# Mutating a minibinder against a bacterial WbqC family protein

The target is a bacterial WbqC family protein.

Target sequence: MKIAVMQPYFFPYIGYWQLINIVDIFVIYDDVSFIKGGYINRNSLLNKSNAQLITLELFGASSNKKINDINLGDNRNKLLKTIKQNYSKAPFYNNILPLIEEIINNNEKKLHKFLAFSLIEVSKYLNIKTNFIYSSEIKNNKSLNAQDRLIEISKILNATEFINPIGGIELYDREVFSKNMINLSFLKTSKISYNQFNDNFVSNLSIIDVLMFNDKEQIKSILEMNKLI

Starting minibinder: QSLLEKVEELIENFNQEELKRLFLRVVRAINDKSNINVSFDFFGARDDDDFLEMMEEVLEFFDKKISPKEFEELKEILRLVEKRYKKLNQ

The two are predicted to dock like this:
């Protein structure tokens, strides 16, 4: 049993989907504090030859709130307009736009549920079979420190492998996980490029960019371009 | 020479990756000794401006969630690292 535990992100970059694809259960970490400076409600789209940051507006967000206590603002129409403007000439625009519209026009008011819906619907499109659950629905000791809580969640789910993104390699101790009969690995995304509008490839953009410029078979290949460390 | 002065001298020659690693190791030390749960996204996919923004939010979070006297030296190390990182990122 392989698991990952991650804060839900707004149309995250390809490495996030590589993580979803490689595990059996992806735990949506919805009952931890919101951190404003990350990718929970922000990501980048291509705008001509540059990255353009877009933000899913929130109502009353702060670091004093858990992610599952945050409501969406009202900028969904503006986000759709931006996506259409930036990608109207992309090769797969007409195929992908209905998926994006379904996600963004979802009637959900809660941030964590909206983001979970987006992760599930894009995963379905990509034929990713991974199961999604919320950390808030797992009975666990929330008073534990960060690492010990992940180990407890892993034990409750009967996981033998815990996979974390490479960016967290300094945050967690393989020996502590190993003493609990859990193999800790870190996913590193390989260097990825594909055709965009211009010859200068702009990397690390939202999955929206990947979907607009690649078909399902190309993305299936891209999902495999990673290493476990 | 104080601990903070030694750290400041040490990090003067750190590159951006070394500063990121030190920041995360100090965050880990705070997380291990407290009930605080801070996690980060895919740093391998983020640019250096995004990492600086994350550092600032983590520092603000710790200032709100940890009393001024708790972990004071570790929080000051984080501030020194963030300051040096910001200078290199400009």
């Amino acid at each position: 049993m392989k698991i990952a535990v991650m804060q839900p992100y707004f149309f995250p970059y390809i490495g996030y989907w590589q993580l979803i694809n490689i595990v059996d259960i992806f735990v949506i970490y919805d009952d931890v504090s919101f951190i404003k400076g990350g990718y929970i409600n922000r990501n980048s789209l291509l705008n001509k030859s540059n990255a353009q940051l877009i933000t899913l507006e929130l109502f009353g967000a702060s670091s004093n709130k858990k992610i599952n206590d945050i409501n969406l603002g009202d900028n969904r129409n503006k986000l759709l307009k931006t996506i259409k403007q930036n990608y109207s000439k992309a090769p797969f625009y007409n195929n992908i736009l209905p998926l994006i519209e379904e996600i963004i026009n979802n009637n959900e008011k809660k941030l964590h549920k909206f983001l979970a819906f987006s992760l599930i619907e894009v995963s379905k499109y990509l034929n990713i079979k991974t199961n999604f659950i919320y950390s808030s629905e797992i009975k666990n000791n929330k008073s534990l420190n960060a690492q010990d809580r992940l180990i407890e969640i892993s034990k409750i789910l009967n996981a033998t492998e815990f996979i974390n993104p490479i960016g967290g390699i300094e945050l967690y101790d393989r020996e502590v996980f190993s003493k609990n009969m859990i193999n800790l690995s870190f996913l590193k995304t390989s260097k990825i490029s594909y055709n965009q509008f211009n010859d200068n490839f702009v990397s690390n953009l939202s999955i929206i960019d990947v979907l607009m410029f690649n078909d399902k078979e190309q993305i299936k290949s891209i999902l495999e371009m990673n290493k476990l460390i | 020479q104080s601990l903070l002065e030694k750290v400041e001298e040490l990090i003067e020659n750190f590159n951006q990756e070394e500063l990121k690693r030190l920041f995360l190791r100090v965050v880990r030390a705070i997380n291990d000794k407290s009930n605080i749960n801070v996690s980060f996204d895919f740093f391998g996919a983020r640019d250096d401006d995004d990492f600086l923004e994350m550092m600032e939010e983590v520092l603000e979070f710790f200032d709100k969630k940890i009393s001024p006297k708790e972990f004071e030296e570790l929080k000051e190390i984080l501030r020194l690292v963030e300051k040096r990182y910001k200078k290199l990122n400009q």

All structures and binding effects described here are inferred by computation, not observed in experiments.

## N31H, D41W and F61N

With N31H, D41W and F61N together, the modelled interface deteriorates sharply. In the starting binder, loop residue Asp41 hydrogen-bonds through its backbone to target Tyr9, Phe61 in helix 3 rests on target Ser33 and Ser63, and Asn31 in helix 2 is peripheral. The variant cannot be placed reliably on the target, so no single mutation can be blamed.

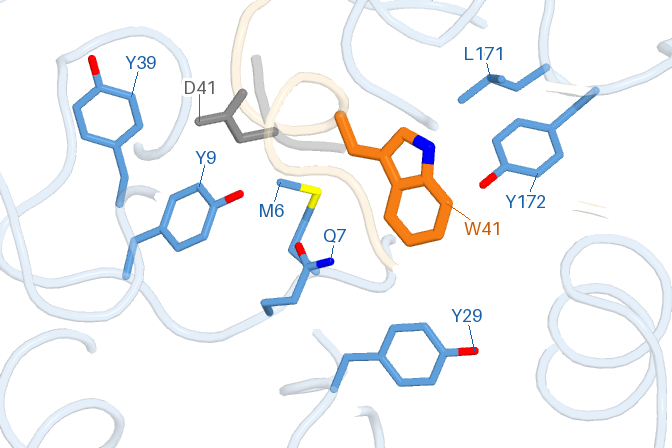
D41W near target Gln7, Tyr9 and Tyr29, with the old side chain gray, the new one orange and target residues blue. The close-ups each come from a single predicted structure, whose polar contacts are dashed; the text counts only contacts that most of the models share.

## D32E

D32E is predicted to be neutral. Asp32, in binder helix 2, makes a backbone hydrogen bond to target Asn145, which the longer glutamate only grazes. That bond seems to matter little.

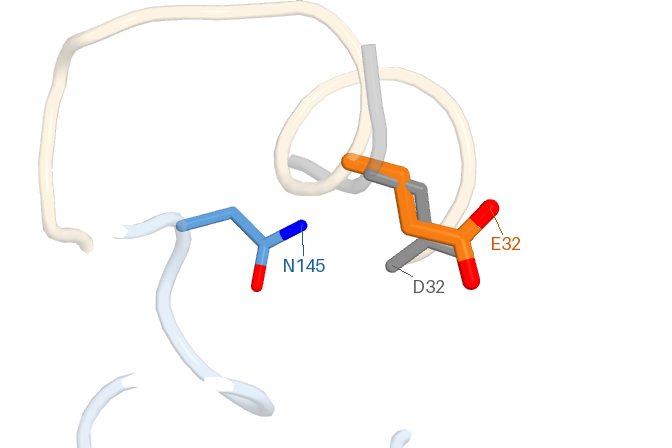
D32E beside target Asn145.

## D50A

D50A is predicted to be harmless. In binder helix 3, Asp50 hydrogen-bonds to target Tyr39, while alanine simply lies against it, apparently an even trade.

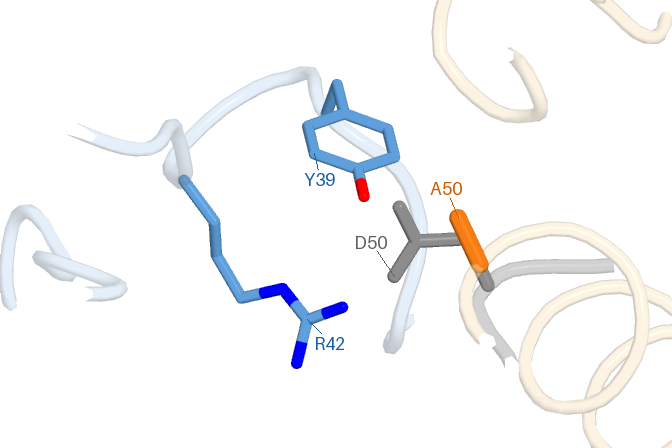
D50A with target Tyr39 and Arg42.

## F40L

The calculation is indifferent to F40L. Either side chain at this binder loop position leans on target Leu171, so the contact appears not to need a ring. The starting sequence remains the working design.

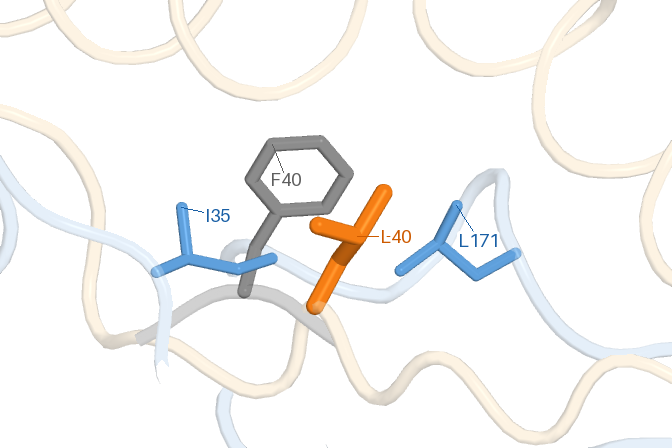
F40L with target Ile35 and Leu171.

## I36L

With I36L the modelled interface improves greatly, and this variant becomes the working design. The residue's own contacts do not explain it: Ile36 in the binder loop only brushes target Ala146, and leucine has no lasting partner.

Elsewhere, binder Asn37 exchanges its hydrogen bond to target Tyr29 for bonds to the backbone of target Asp31 and Ser33, and binder Arg28 gains packing against target Tyr172. Leucine, which lacks isoleucine's branch next to the backbone, may let the loop settle differently.

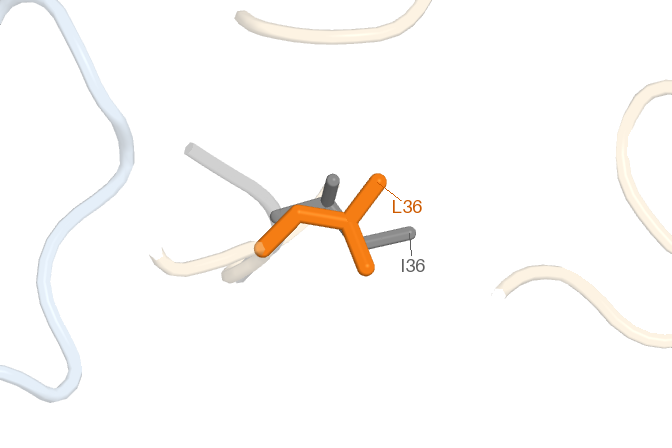
I36L, with no target residue near enough to show.

## R28Y, D41E and E53Y

The combination of R28Y, D41E and E53Y is strongly disfavored by the calculation. In the working design, binder Arg28 (helix 2) and Glu53 (helix 3) form salt bridges with target Asp173 and Arg42, respectively, and binder Asp41 hydrogen-bonds to target Tyr9. Tyrosines cannot replace those charges, a plausible cause, but there is no dependable model of the new complex to check.

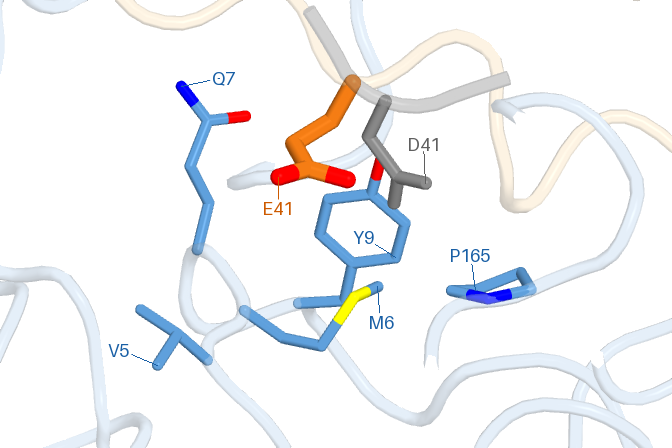
D41E among target Met6, Gln7 and Tyr9.

## D41T, F43L and K64Q

Together, D41T, F43L and K64Q are predicted to be very harmful. Phe43 in the binder loop nestles among target Met6, Tyr13, Gly15, Tyr16 and Pro165, whereas leucine reaches only the tyrosines. Binder Thr41 also lacks the hydrogen bond to target Tyr9. These losses probably outweigh the new bond from Gln64, in binder helix 3, to target Ser63.

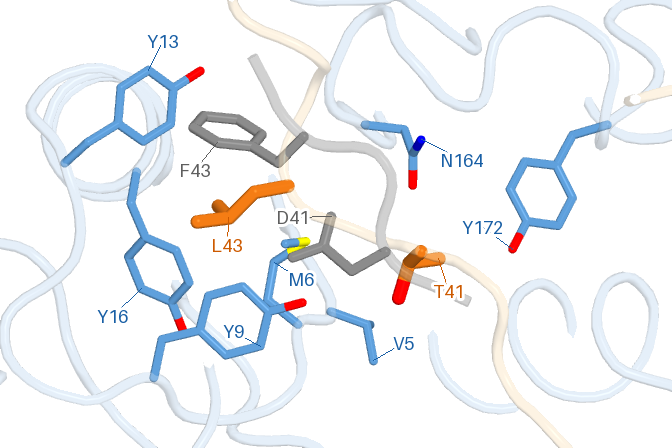
F43L and D41T with target Met6, Tyr9, Tyr13 and Tyr16.

## R25K, D41L and F61E

The modelled interface deteriorates markedly with R25K, D41L and F61E. Lys25 in binder helix 2 preserves the salt bridge to target Glu170, but binder Leu41 leaves target Met6 and Tyr9 for Ile35. Binder Glu61 hydrogen-bonds to target Ser63, where the ring used to pack. The whole binder shifts and its Val27 and Arg28 lose hold of target Leu171 and Tyr172, so the cost may be widely spread.

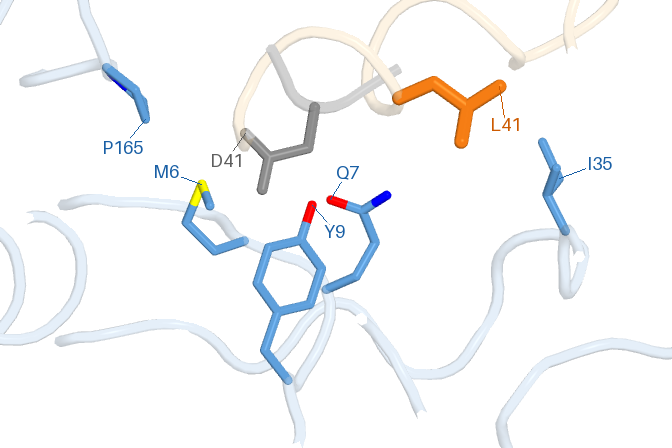
D41L with target Met6, Tyr9 and Ile35.

## S39L, F43V and E57Q

S39L, F43V and E57Q are jointly predicted to be deleterious. In the binder loop, Leu39 lacks serine's backbone hydrogen bond to target Gln7, and Val43 abandons the pocket around target Tyr13 for Leu171 as the binder moves. Gln57 in helix 3 adds a bond to the backbone of target Gly37, apparently too little to offset the displaced loop.

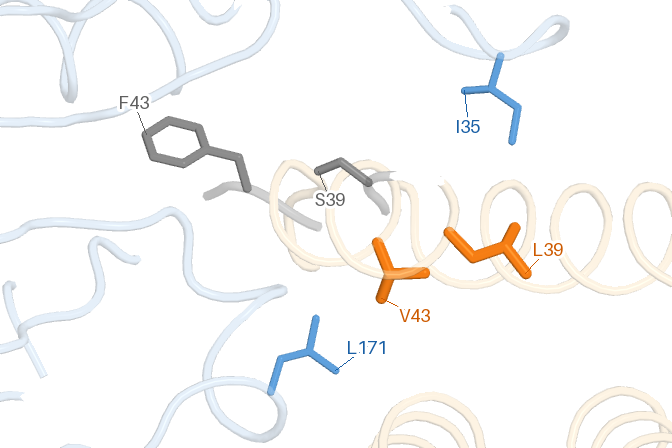
F43V and S39L near target Ile35 and Leu171, with the old binder superposed on the new pose.

## A45E

A45E leaves the modelled interface about as good as before and is not kept. Ala45 in the binder loop just skims target Asn204, while glutamate bonds to it through the backbone. That gain may be cancelled as binder Asp41 loses its bond to target Tyr9 and binder Glu57 leaves target Gly37.

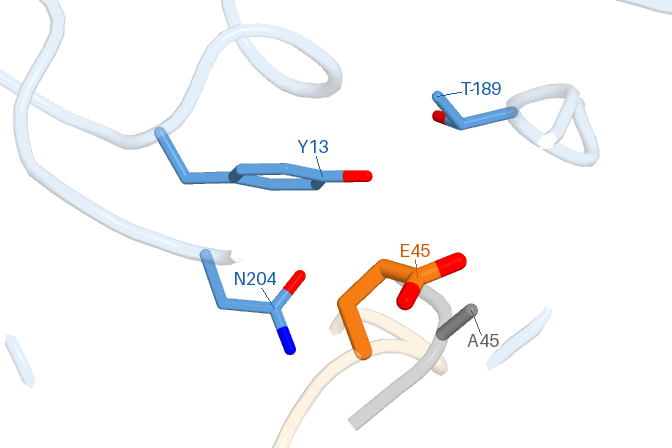
A45E with target Tyr13 and Asn204.

## A45E, D50W and K64R

The variant carrying A45E, D50W and K64R is favored by the calculation, and all three mutations enter the working design. Where binder Asp50 offered a hydrogen bond to target Tyr39, tryptophan spreads across target Tyr39, Arg42 and Leu53. Binder Arg64 hydrogen-bonds to target Ser63, which lysine scarcely reached, and binder Glu45 has no persistent contact. The broad indole is an attractive explanation, though no variant isolates it.

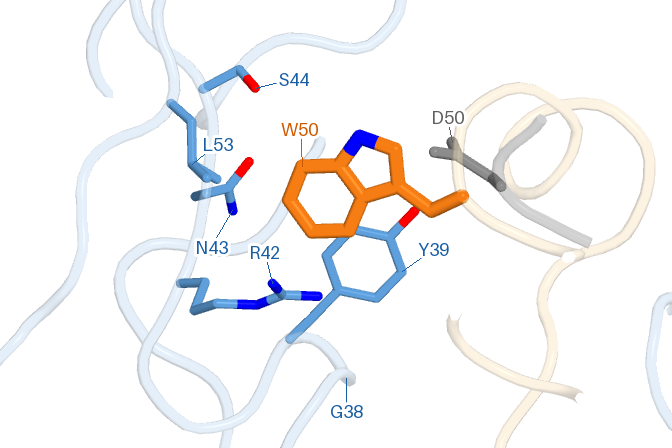
D50W with target Tyr39, Arg42 and Leu53.

## R46M

R46M is predicted to be harmful. Arg46 in the binder loop lies along target Tyr13, Tyr39 and Asn204 and hydrogen-bonds to the Asn204 backbone. Methionine retains only Tyr39, suggesting that arginine's reach and hydrogen-donating tip are useful here.

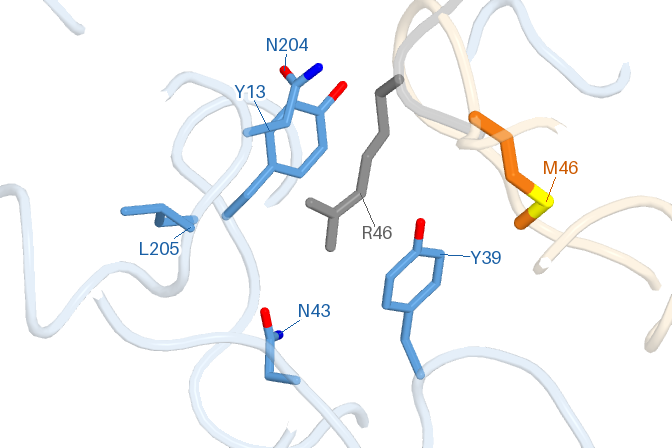
R46M with target Tyr13, Tyr39 and Asn204.

## F61Y

F61Y is heavily disfavored by the calculation. Binder Phe61 sits against target Ser33, Ile35 and Ser63; tyrosine gains a hydrogen bond to Ser33 but loses Ile35. Binder Asn37 also gives up its bonds to target Asp31 and Ser33 and returns to Tyr29. Accommodating the hydroxyl may cost more than its bond repays in this setting.

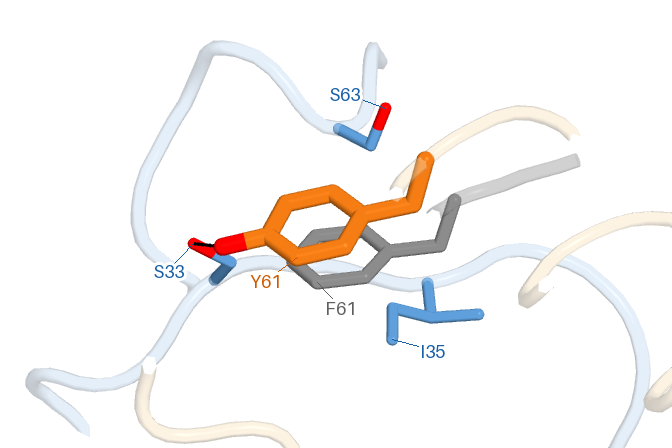
F61Y with target Ser33, Ile35 and Ser63.

## F40V, F43S and F61Y

When F40V, F43S and F61Y come together, the modelled interface improves, giving a new working design. Binder Val40 loses phenylalanine's packing on target Ile35. Binder Ser43 gives up most of the ring's pocket, but still touches target Tyr13 and hydrogen-bonds to the backbone of target Gly167. Binder Tyr61 now bonds to target Ser33 while keeping Ile35, and helix 2 gains contacts with target Gly168 and Glu170.

Since F61Y alone is predicted to be harmful, the smaller loop side chains probably allow a different fit, although their contributions cannot be separated.

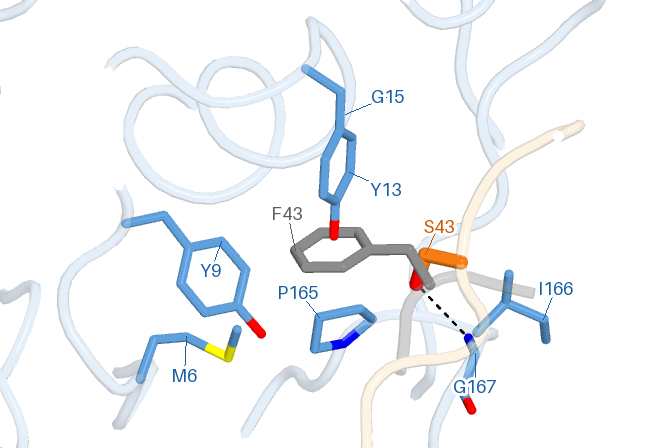
F43S with target Tyr13, Pro165 and Gly167.

## L24A, F42L and K86E

L24A with F42L and K86E is predicted to be highly deleterious. Leu24 in binder helix 2 covers target Gly168, Glu170 and Leu171, a patch alanine hardly reaches. In the binder loop, Leu42 keeps phenylalanine's contacts with target Gly167, and position 86 in helix 4 has no stable target contact either way. Lost packing along helix 2 is the most visible candidate, but remains unproven.

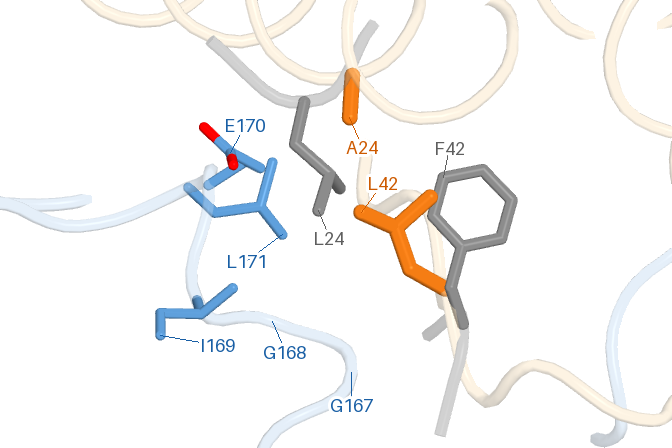
L24A and F42L with target Gly167, Gly168, Glu170 and Leu171.

## F42L, E57T and R64Y

The calculation strongly disfavors F42L combined with E57T and R64Y. This time binder Leu42 loses the backbone pairing with target Gly167. Binder Tyr64 rests on target Asn64 in place of arginine's bond to Ser63, while binder Thr57 keeps target Lys36 and adds Ile35. The added packing seems a poor substitute for the hydrogen bonds.

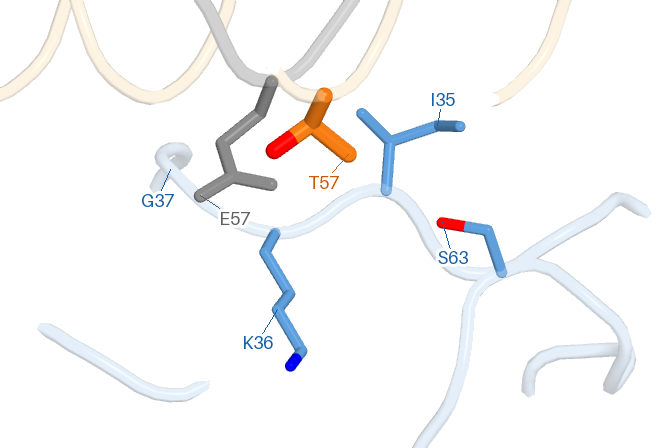
E57T with target Ile35, Lys36 and Gly37.

## E45K, V58A and R64N

With E45K, V58A and R64N, the modelled interface deteriorates. Binder Lys45 keeps the backbone bond to target Asn204 despite the reversed charge, and Ala58 in helix 3 makes only a glancing new contact with target Ile35. The binder's Asn64, shorter than arginine, loses the hydrogen bond to target Ser63, which may account for the decline.

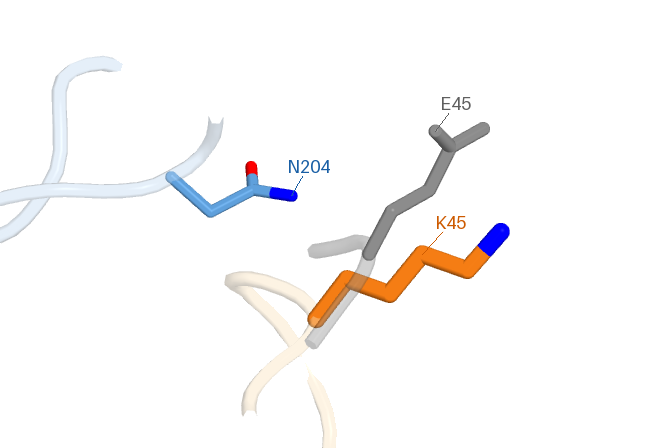
E45K beside target Asn204.

## The resulting design

The best design carries I36L, F40V, F43S, A45E, D50W, F61Y and K64R. The calculation favors it greatly over the start, and its interface is predicted with confidence.

Final sequence: QSLLEKVEELIENFNQEELKRLFLRVVRAINDKSNLNVSVDFSGERDDDWFLEMMEEVLEYFDRKISPKEFEELKEILRLVEKRYKKLNQ

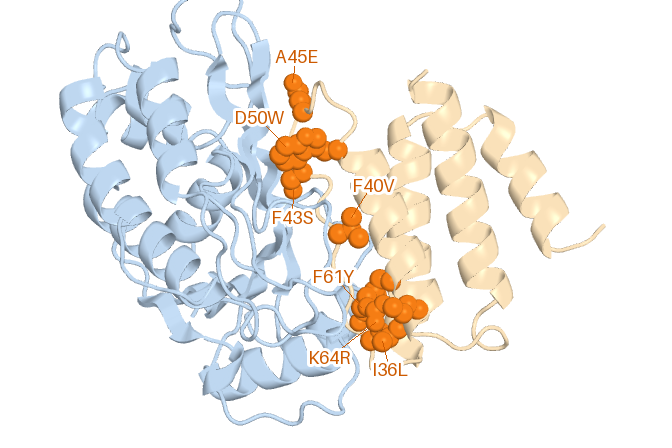
The whole final complex, with the target pale blue, the binder pale orange and the side chains that differ from the start as orange spheres.

## What this target wants from a binder

The predictions favor an interface carried by two helices and the loop between them. On binder helix 2, hydrophobic Leu24 and Val27 cover target Leu171, while Arg21 and Arg28 meet the acidic stretch from target Glu170 to Asp173. On helix 3, the favored set is a large aromatic at 50 against target Tyr39 and Leu53, an acid at 53 for target Arg42, a ring at 61 that stays on target Ile35, and arginine at 64 for target Ser63.

In the binder loop, the models favor leucine at 36, aspartate at 41 beside target Tyr9, backbone pairing from Phe42 to target Gly167, and arginine at 46 reaching target Asn204. Binder Val40, Ser43 and Tyr61 are favored as a group and are best kept together.

The calculations argue against methionine at 46 and against tyrosine at 61 on its own. Replacing binder Asp41 or Phe42, trimming Leu24, removing the charges at 28 and 53, or putting leucine or valine at 43 is also disfavored, though each is seen only alongside other mutations. A new hydrogen bond does not by itself ensure better predicted binding, so it should be weighed against the contacts lost elsewhere.